A protein surface made of alanines, prolines and exposed backbone, fringed with charged side chains, gives a binder little bulk to grip. Its small nonpolar patches need to be covered, while any polar group buried along the way needs a partner to replace the water it loses. That is the problem posed by this site on a CoA-binding protein from Deltaproteobacteria incertae sedis, and the binder here is a nanobody. A structure prediction model supplies all the structures and binding outcomes that follow, so none is a measurement.

Target sequence, possibly a single domain of the protein: MAILTDDADIRRLLQAARVIAVVGVSTNPERTSHDIARRVLDAGRWRVHLVNPVYAGRELFGRPILASLAEVPEPVDIVDVFRRPDAVEPIVKDALAAGARAVWFQPGTENPEVIRRYADRLDLVTGACLGVMAGRAAGPGAP

Starting nanobody: DVQLVESGGGLVQPGGSLRLSCAASESGLSKYYMAWYRQGPGEQRELVAVINVKGGTKYADSVKGRFTISRDNAKNMVYLLMSNLRPEDTAVYYCNRVRGEPWGQGTQVTVSS

Predicted complex (target, then binder):
Amino acid sequence: MAILTDDADIRRLLQAARVIAVVGVSTNPERTSHDIARRVLDAGRWRVHLVNPVYAGRELFGRPILASLAEVPEPVDIVDVFRRPDAVEPIVKDALAAGARAVWFQPGTENPEVIRRYADRLDLVTGACLGVMAGRAAGPGAP
Amino acid sequence: DVQLVESGGGLVQPGGSLRLSCAASESGLSKYYMAWYRQGPGEQRELVAVINVKGGTKYADSVKGRFTISRDNAKNMVYLLMSNLRPEDTAVYYCNRVRGEPWGQGTQVTVSS
């Protein structure tokens, strides 16, 4: 279990992953969480689950938005987080309960206390945007 | 530090049924996704069935429609009901949290005529 900041380690995580859950996805196309979820889907290499209690029961990108990680019916490899730093710990706990391989803290979501507390429990990604890394995997010129 | 003990395996003829049990030494399983895995001779351990915190299930394609995972959180038990068993289901079966450690000893299932 480690804090992953190096591109090679992050790419290995993405190459091994099959299932990604995006937590904090927005239905508003102007929001970063909406754009990043779309980019991950457009890369075409991962099964994507969308999670946000605010929008639970609605559809986006041809799939339902779930109320919590607890409702995802399969093991998740990467939990991609779009929440304020003071709201991320419950998501890390849910990721542990689901047996996720990694939690990916999108820029602006990092909580140093949570990272320190959970770094020996699962892999934690910081300092990278999943949408950017997924775009590199789909080809040059990703945002 | 939860120990998991698998039981219920045995020798069974093709088409038969078995019910595997997974007992935890301590409470606390209710908050985790739980899973059954199996490892055949010379093979890697593979995921067979998963049950999430809310009771939702998913199965490997090779067992879909024949196996049923369930849980009894009050008893700290997880079960795998296996029906219409085939020789290729022969394996040691293990229960764990999804991506959990350590592994128990497993329970041997042998399907042979």

Residues are numbered sequentially along each chain, with no antibody numbering scheme. The site centres on a target loop running from Val72 to Asp77. Helical Ala70 and Glu71 precede it, and alongside lie helical Ala97 and Ala98, followed by a loop from Gly99 to Arg101. Each mutant is built on the incumbent, the best design so far, and compared with it.

The first mutant has methionine in place of the binder's Tyr33 in CDR1 and histidine in place of Lys54 in CDR2. Predicted affinity increases. Tyrosine hydrogen-bonds to the backbone of target Leu69 and Val72. Methionine gives up those bonds but lies against target Glu74 and Pro75, while retaining the contact with Ala98 and a backbone-to-backbone hydrogen bond with Ala97. His54 touches target Glu71 as well as Ala70, which the lysine already reaches. A flexible nonpolar chain plausibly suits the proline and alanine surface, though the two mutations cannot be credited separately. Both pass into the new incumbent.

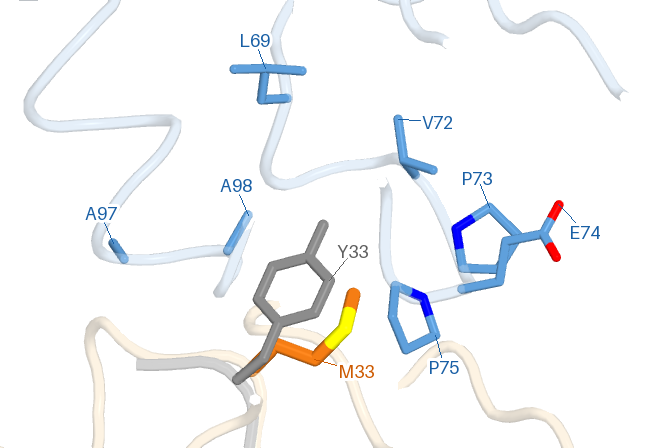
Methionine in place of Tyr33 near target Glu74, Pro75 and Ala98, with the old side chain gray, the new one orange and target residues blue. Each close-up shows one of several predicted models, with close polar atoms joined by dashes; only those that persist from model to model count as bonds in the text.

Next come isoleucine in place of Val50 and arginine in place of Asn52, both in the binder's CDR2. Computed binding goes down sharply, and the model cannot place the nanobody with confidence. In the incumbent, Val50 rests on target Pro75, and Asn52 hydrogen-bonds to the backbone of target Ala70, Glu71 and Val72. Both replacements are larger, so crowding is a reasonable guess, but either could be responsible.

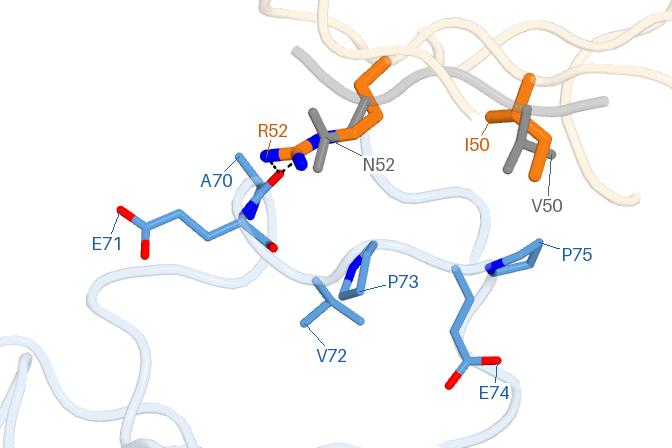
Isoleucine in place of Val50 and arginine in place of Asn52, beside the target stretch from Ala70 to Pro75.

With serine in place of the binder's Asn52 as the only mutation, predicted affinity decreases. Serine still bonds to the backbone of target Ala70, but the bonds to Glu71 and Val72 disappear. Its short hydroxyl side chain apparently cannot span a stretch of backbone as the asparagine amide does. Asn52 stays.

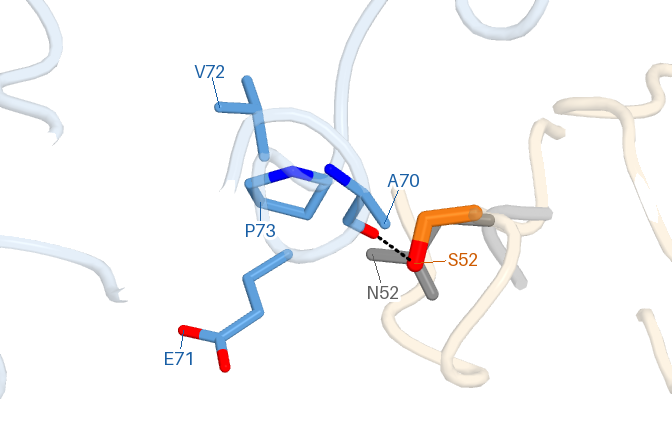
Serine in place of Asn52, next to target Ala70, Glu71 and Val72.

Arginine in place of Tyr32, in CDR1, lowers computed binding. Tyrosine leans on target Ala97, and arginine keeps that contact while adding a hydrogen bond to the same residue's backbone. The contacts alone do not explain the decline, although partly stripping water from a charged group may cost more than the new bond repays. The incumbent is unchanged.

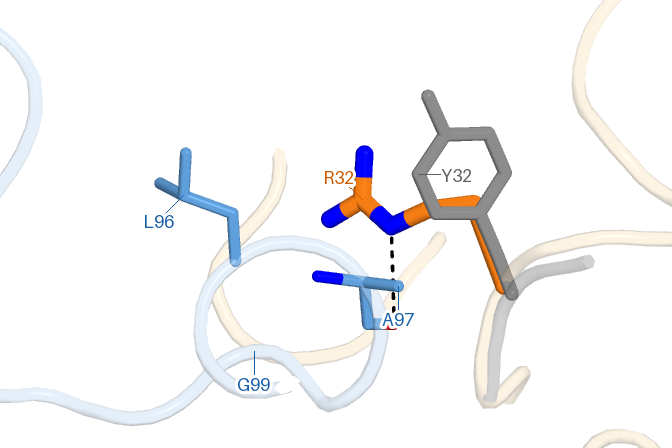
Arginine in place of Tyr32, with target Leu96, Ala97 and Gly99.

The following mutant combines histidine in place of the binder's Tyr32 with serine in place of Arg99 in CDR3. Predicted affinity decreases steeply, and no reliable binding arrangement emerges. The binder's Arg99 ordinarily forms a salt bridge with target Asp77, hydrogen-bonds to the backbone of target Val76 and Gly99, and lies against target Arg101. Serine has neither the charge nor the reach for this, which makes it a likely cause, but the histidine facing target Ala97 may contribute.

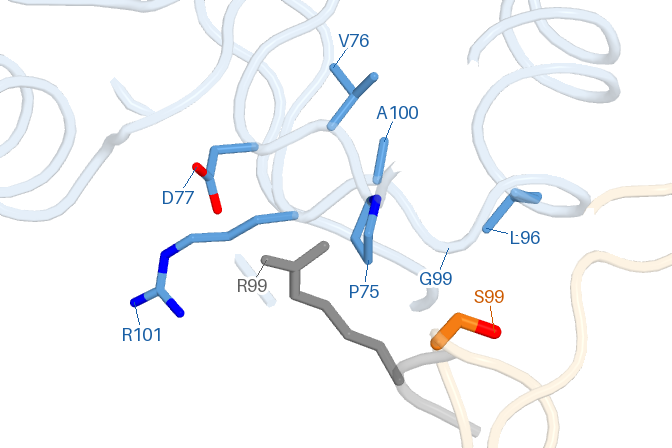
Serine in place of Arg99, overlaid on the incumbent's pose near target Val76, Asp77 and Gly99.

Leucine in place of Tyr32, together with alanine in place of Val53 in CDR2, makes computed binding go up. The binder's Leu32 covers target Ala97 as the tyrosine does, while Ala53 only grazes target Ala70, where valine makes fuller contact. The binder's Arg99 also comes close to the like charge of target Arg101. An aliphatic side chain is a sensible match for an alanine methyl group, but these contacts do not account for the gain, and neither mutation is tested alone. The incumbent now carries Met33, His54, Leu32 and Ala53.

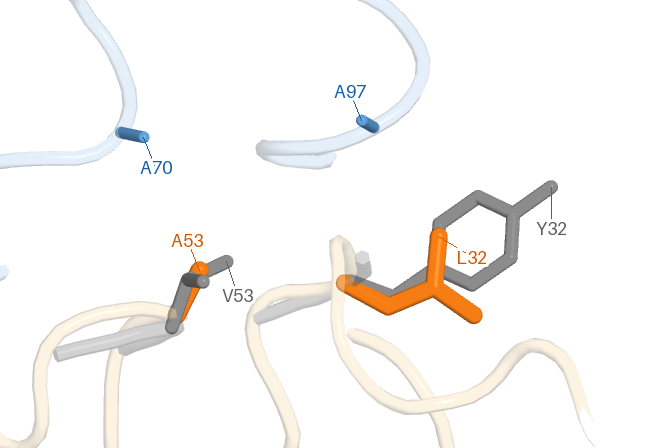
Leucine in place of Tyr32 and alanine in place of Val53, with target Ala97 and Ala70.

When the binder takes isoleucine in place of Leu32 and tyrosine in place of Arg99, computed binding goes far down and the docking becomes uncertain. Isoleucine moves the side-chain branch nearer the backbone, which could disturb the fit against target Ala97. Tyrosine can donate a hydrogen bond but offers target Asp77 no positive charge. Their effects cannot be separated, and both are discarded.

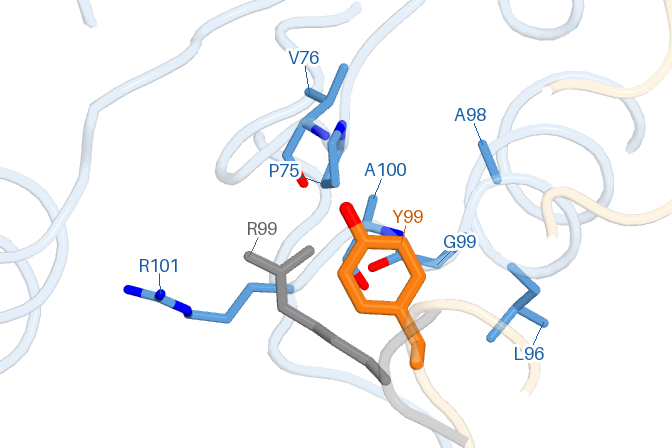
Tyrosine in place of Arg99, overlaid on the incumbent's pose near target Val76, Gly99 and Arg101.

Another pairing puts isoleucine in place of the binder's Asn52 and asparagine in place of Arg99. The result is a large decrease in predicted affinity, with no dependable model of the complex. Isoleucine has no side-chain donor for the target backbone from Ala70 to Val72, and asparagine is short and neutral where arginine reaches target Asp77. Polar attachments on both sides of the site are probably compromised at once.

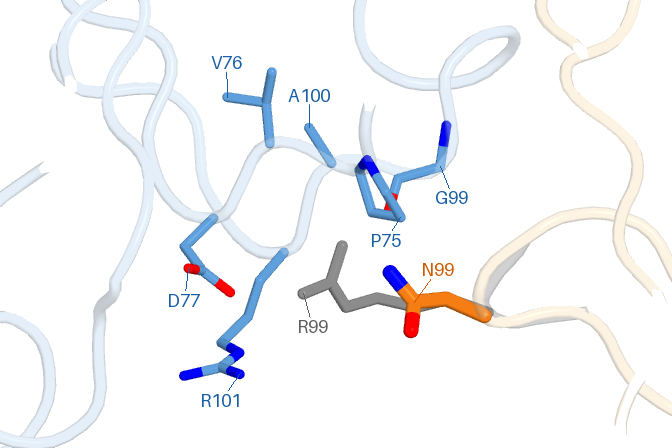
Asparagine in place of Arg99, overlaid on the incumbent's pose near target Val76, Asp77 and Gly99.

Serine in place of Asn52 returns, this time in the incumbent carrying Leu32 and Ala53, and computed binding goes down. Here the asparagine both rests against target Ala70 and bonds to the backbone of Ala70, Glu71 and Val72, whereas serine keeps only the bond to Ala70. The same result in two backgrounds strengthens the inference that the amide's reach matters.

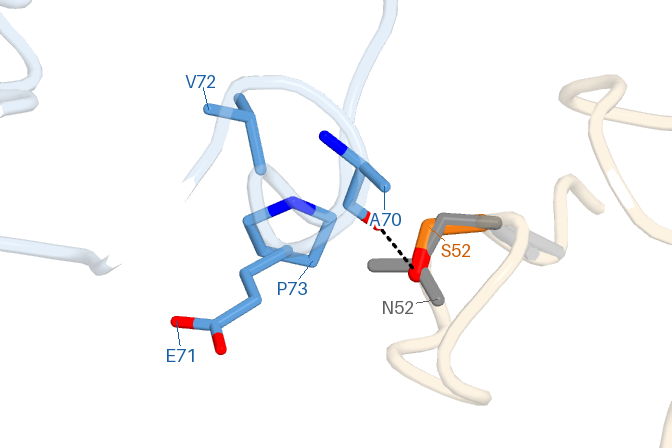
Serine in place of Asn52, beside the target stretch from Ala70 to Pro73.

In the binder's CDR3, leucine in place of Arg97 and tryptophan in place of Arg99 bring a steep decrease in predicted affinity. The model no longer settles on a trustworthy placement. The binder's Arg97 hydrogen-bonds to the backbone of target Leu96, something a leucine side chain cannot do, and tryptophan cannot form the salt bridge to target Asp77. Nonpolar bulk seems a poor exchange for these polar links, though the share of each mutation is unknown. Both arginines remain.

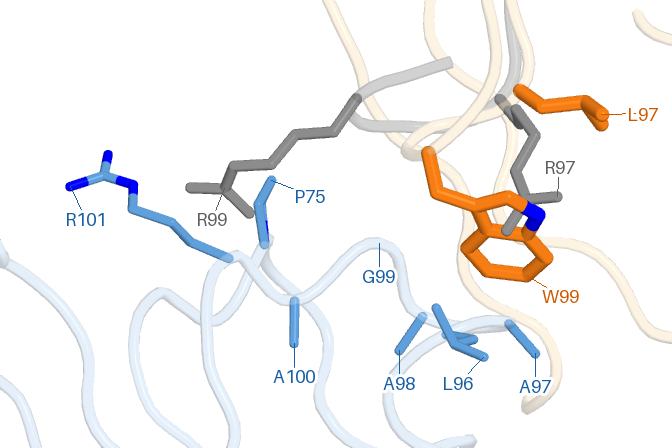
Leucine in place of Arg97 and tryptophan in place of Arg99, overlaid on the incumbent's pose along target Leu96 to Arg101.

Glutamine in place of the binder's Val98, also in CDR3, sends computed binding sharply down and leaves the nanobody's position in doubt. Valine sits against target Pro75 and Gly99, a surface suited to a compact hydrocarbon. Glutamine is longer and polar, so it may either crowd the spot or bury an amide without a partner. Val98 is retained.

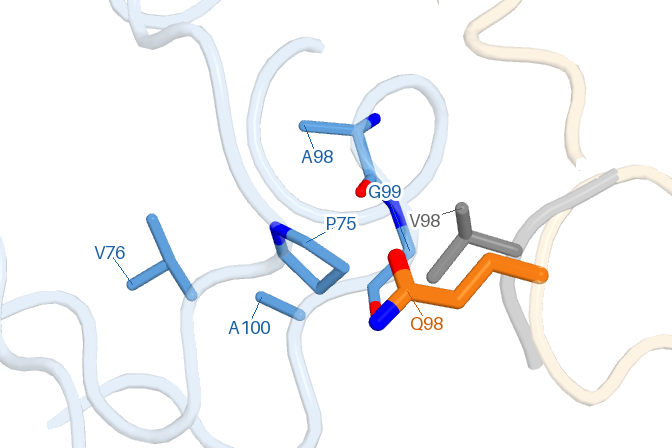
Glutamine in place of Val98, overlaid on the incumbent's pose near target Pro75 and Gly99.

For isoleucine in place of the binder's Met33, predicted affinity decreases greatly, and the modelled complex is unreliable. Methionine fits against target Glu74, Pro75 and Ala98 while its backbone bonds to Ala97. Since isoleucine is also hydrophobic, shape is the likelier issue: a stiff side chain branched near the backbone may be unable to follow the same path. The incumbent keeps methionine.

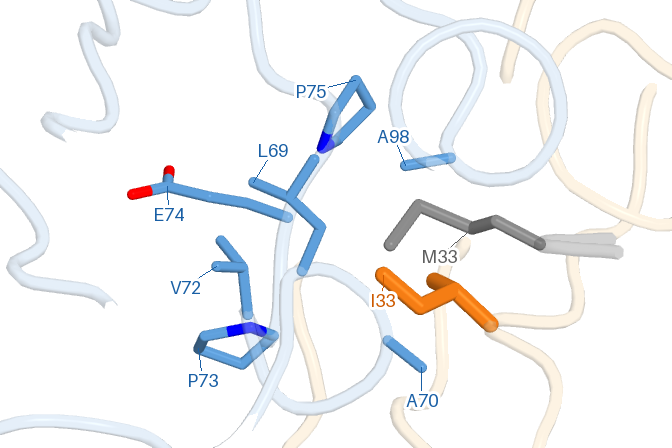
Isoleucine in place of Met33, near target Glu74, Pro75 and Ala98.

Proline in place of Val50 in CDR2 increases predicted affinity. Like valine, it rests on target Pro75, and the contact differences appear elsewhere. The binder's Lys58 loses its salt bridge with target Glu74 but gains a backbone-to-backbone hydrogen bond with Pro73. The binder's Arg99 picks up contact with target Ala100 and loses its close like-charge approach to Arg101. The compact ring may let the nanobody settle a little differently, and Pro50 joins the incumbent.

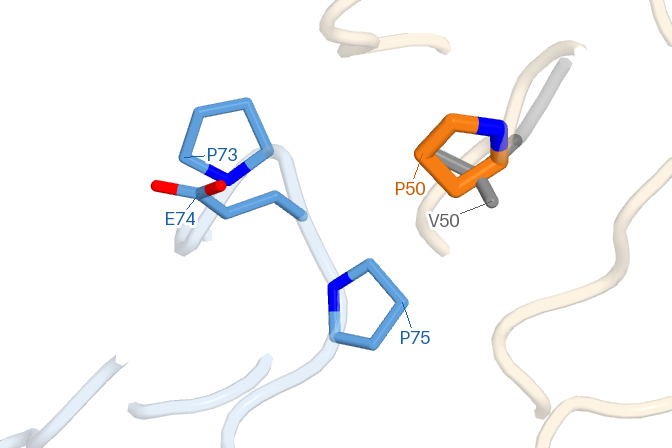
Proline in place of Val50, with target Pro73, Glu74 and Pro75.

A mutant with leucine in place of the binder's Met33 and tyrosine in place of Arg99 shows a large drop in computed binding, with no convincing docked arrangement. Leucine introduces a branch where methionine lies along target Glu74, Pro75 and Ala98, and tyrosine again removes the charge facing target Asp77. Because they arrive together, this does not establish whether leucine alone would be tolerated.

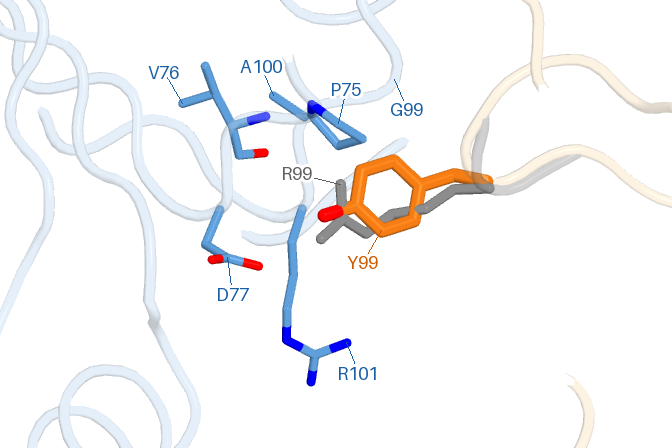
Tyrosine in place of Arg99, overlaid on the Pro50 incumbent's pose near target Asp77, Gly99 and Arg101.

With glycine in place of the binder's Arg99 and nothing else changed, computed binding goes down heavily and the model loses confidence in the complex. Removing the side chain takes away the means of pairing with target Asp77, bonding to the backbone of Val76 and Gly99, and touching Ala100 and Arg101. Glycine may also loosen the loop. This mutant isolates the position and suggests that losing the arginine could suffice to explain the earlier double mutants that lack it.

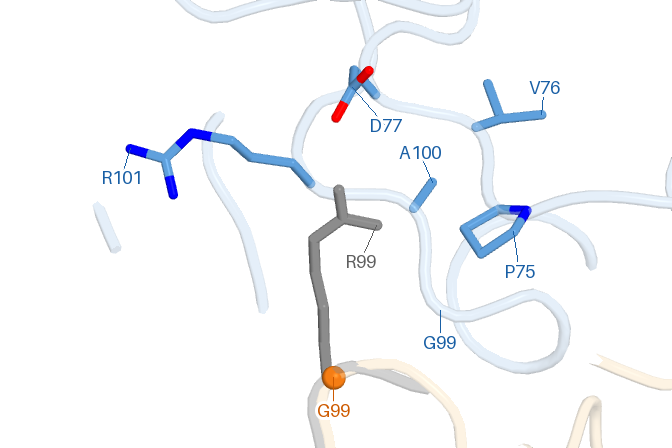
Glycine in place of Arg99, overlaid on the incumbent's pose near target Val76, Asp77, Gly99 and Arg101.

The best design overall is therefore the incumbent with Leu32, Met33, Pro50, Ala53 and His54. Its predicted affinity is far above that of the starting nanobody, and its interface is modelled with confidence.

Final nanobody: DVQLVESGGGLVQPGGSLRLSCAASESGLSKLMMAWYRQGPGEQRELVAPINAHGGTKYADSVKGRFTISRDNAKNMVYLLMSNLRPEDTAVYYCNRVRGEPWGQGTQVTVSS

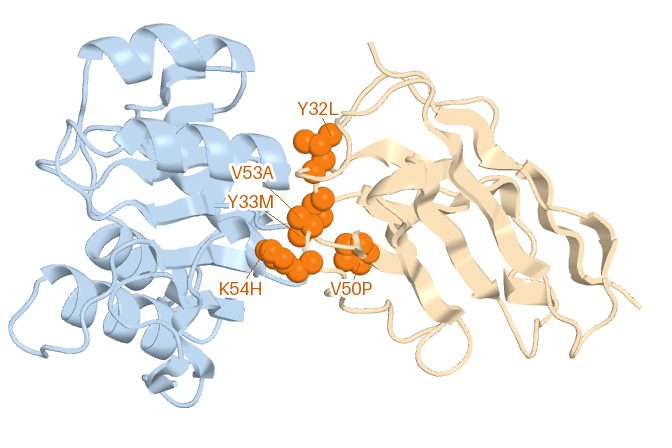
The whole final complex, with the target pale blue, the binder pale orange and the side chains that differ from the start shown as orange spheres.

For this target, the predictions favor a close-fitting nonpolar centre between polar anchors. Target Pro75 is surrounded by the binder's flexible Met33, compact Pro50 and Val98, and framework Leu47. On one side, binder position 52 is best served by an asparagine amide that spans the target backbone from Ala70 to Val72. On the other, position 99 calls for arginine, whose length and charge serve target Asp77 and the nearby backbone together. Leucine at binder position 32, alanine at 53 and histidine at 54 belong to the favored design, though their support, like that for choosing Met33 over tyrosine, comes from paired mutations.

The predictions argue against replacing the binder's Arg99, shortening Asn52 to serine, or putting isoleucine at 33, glutamine at 98 or arginine at 32. They also caution against judging a mutation by one bond, since computed binding here can go down as a hydrogen bond appears and up as a salt bridge is lost.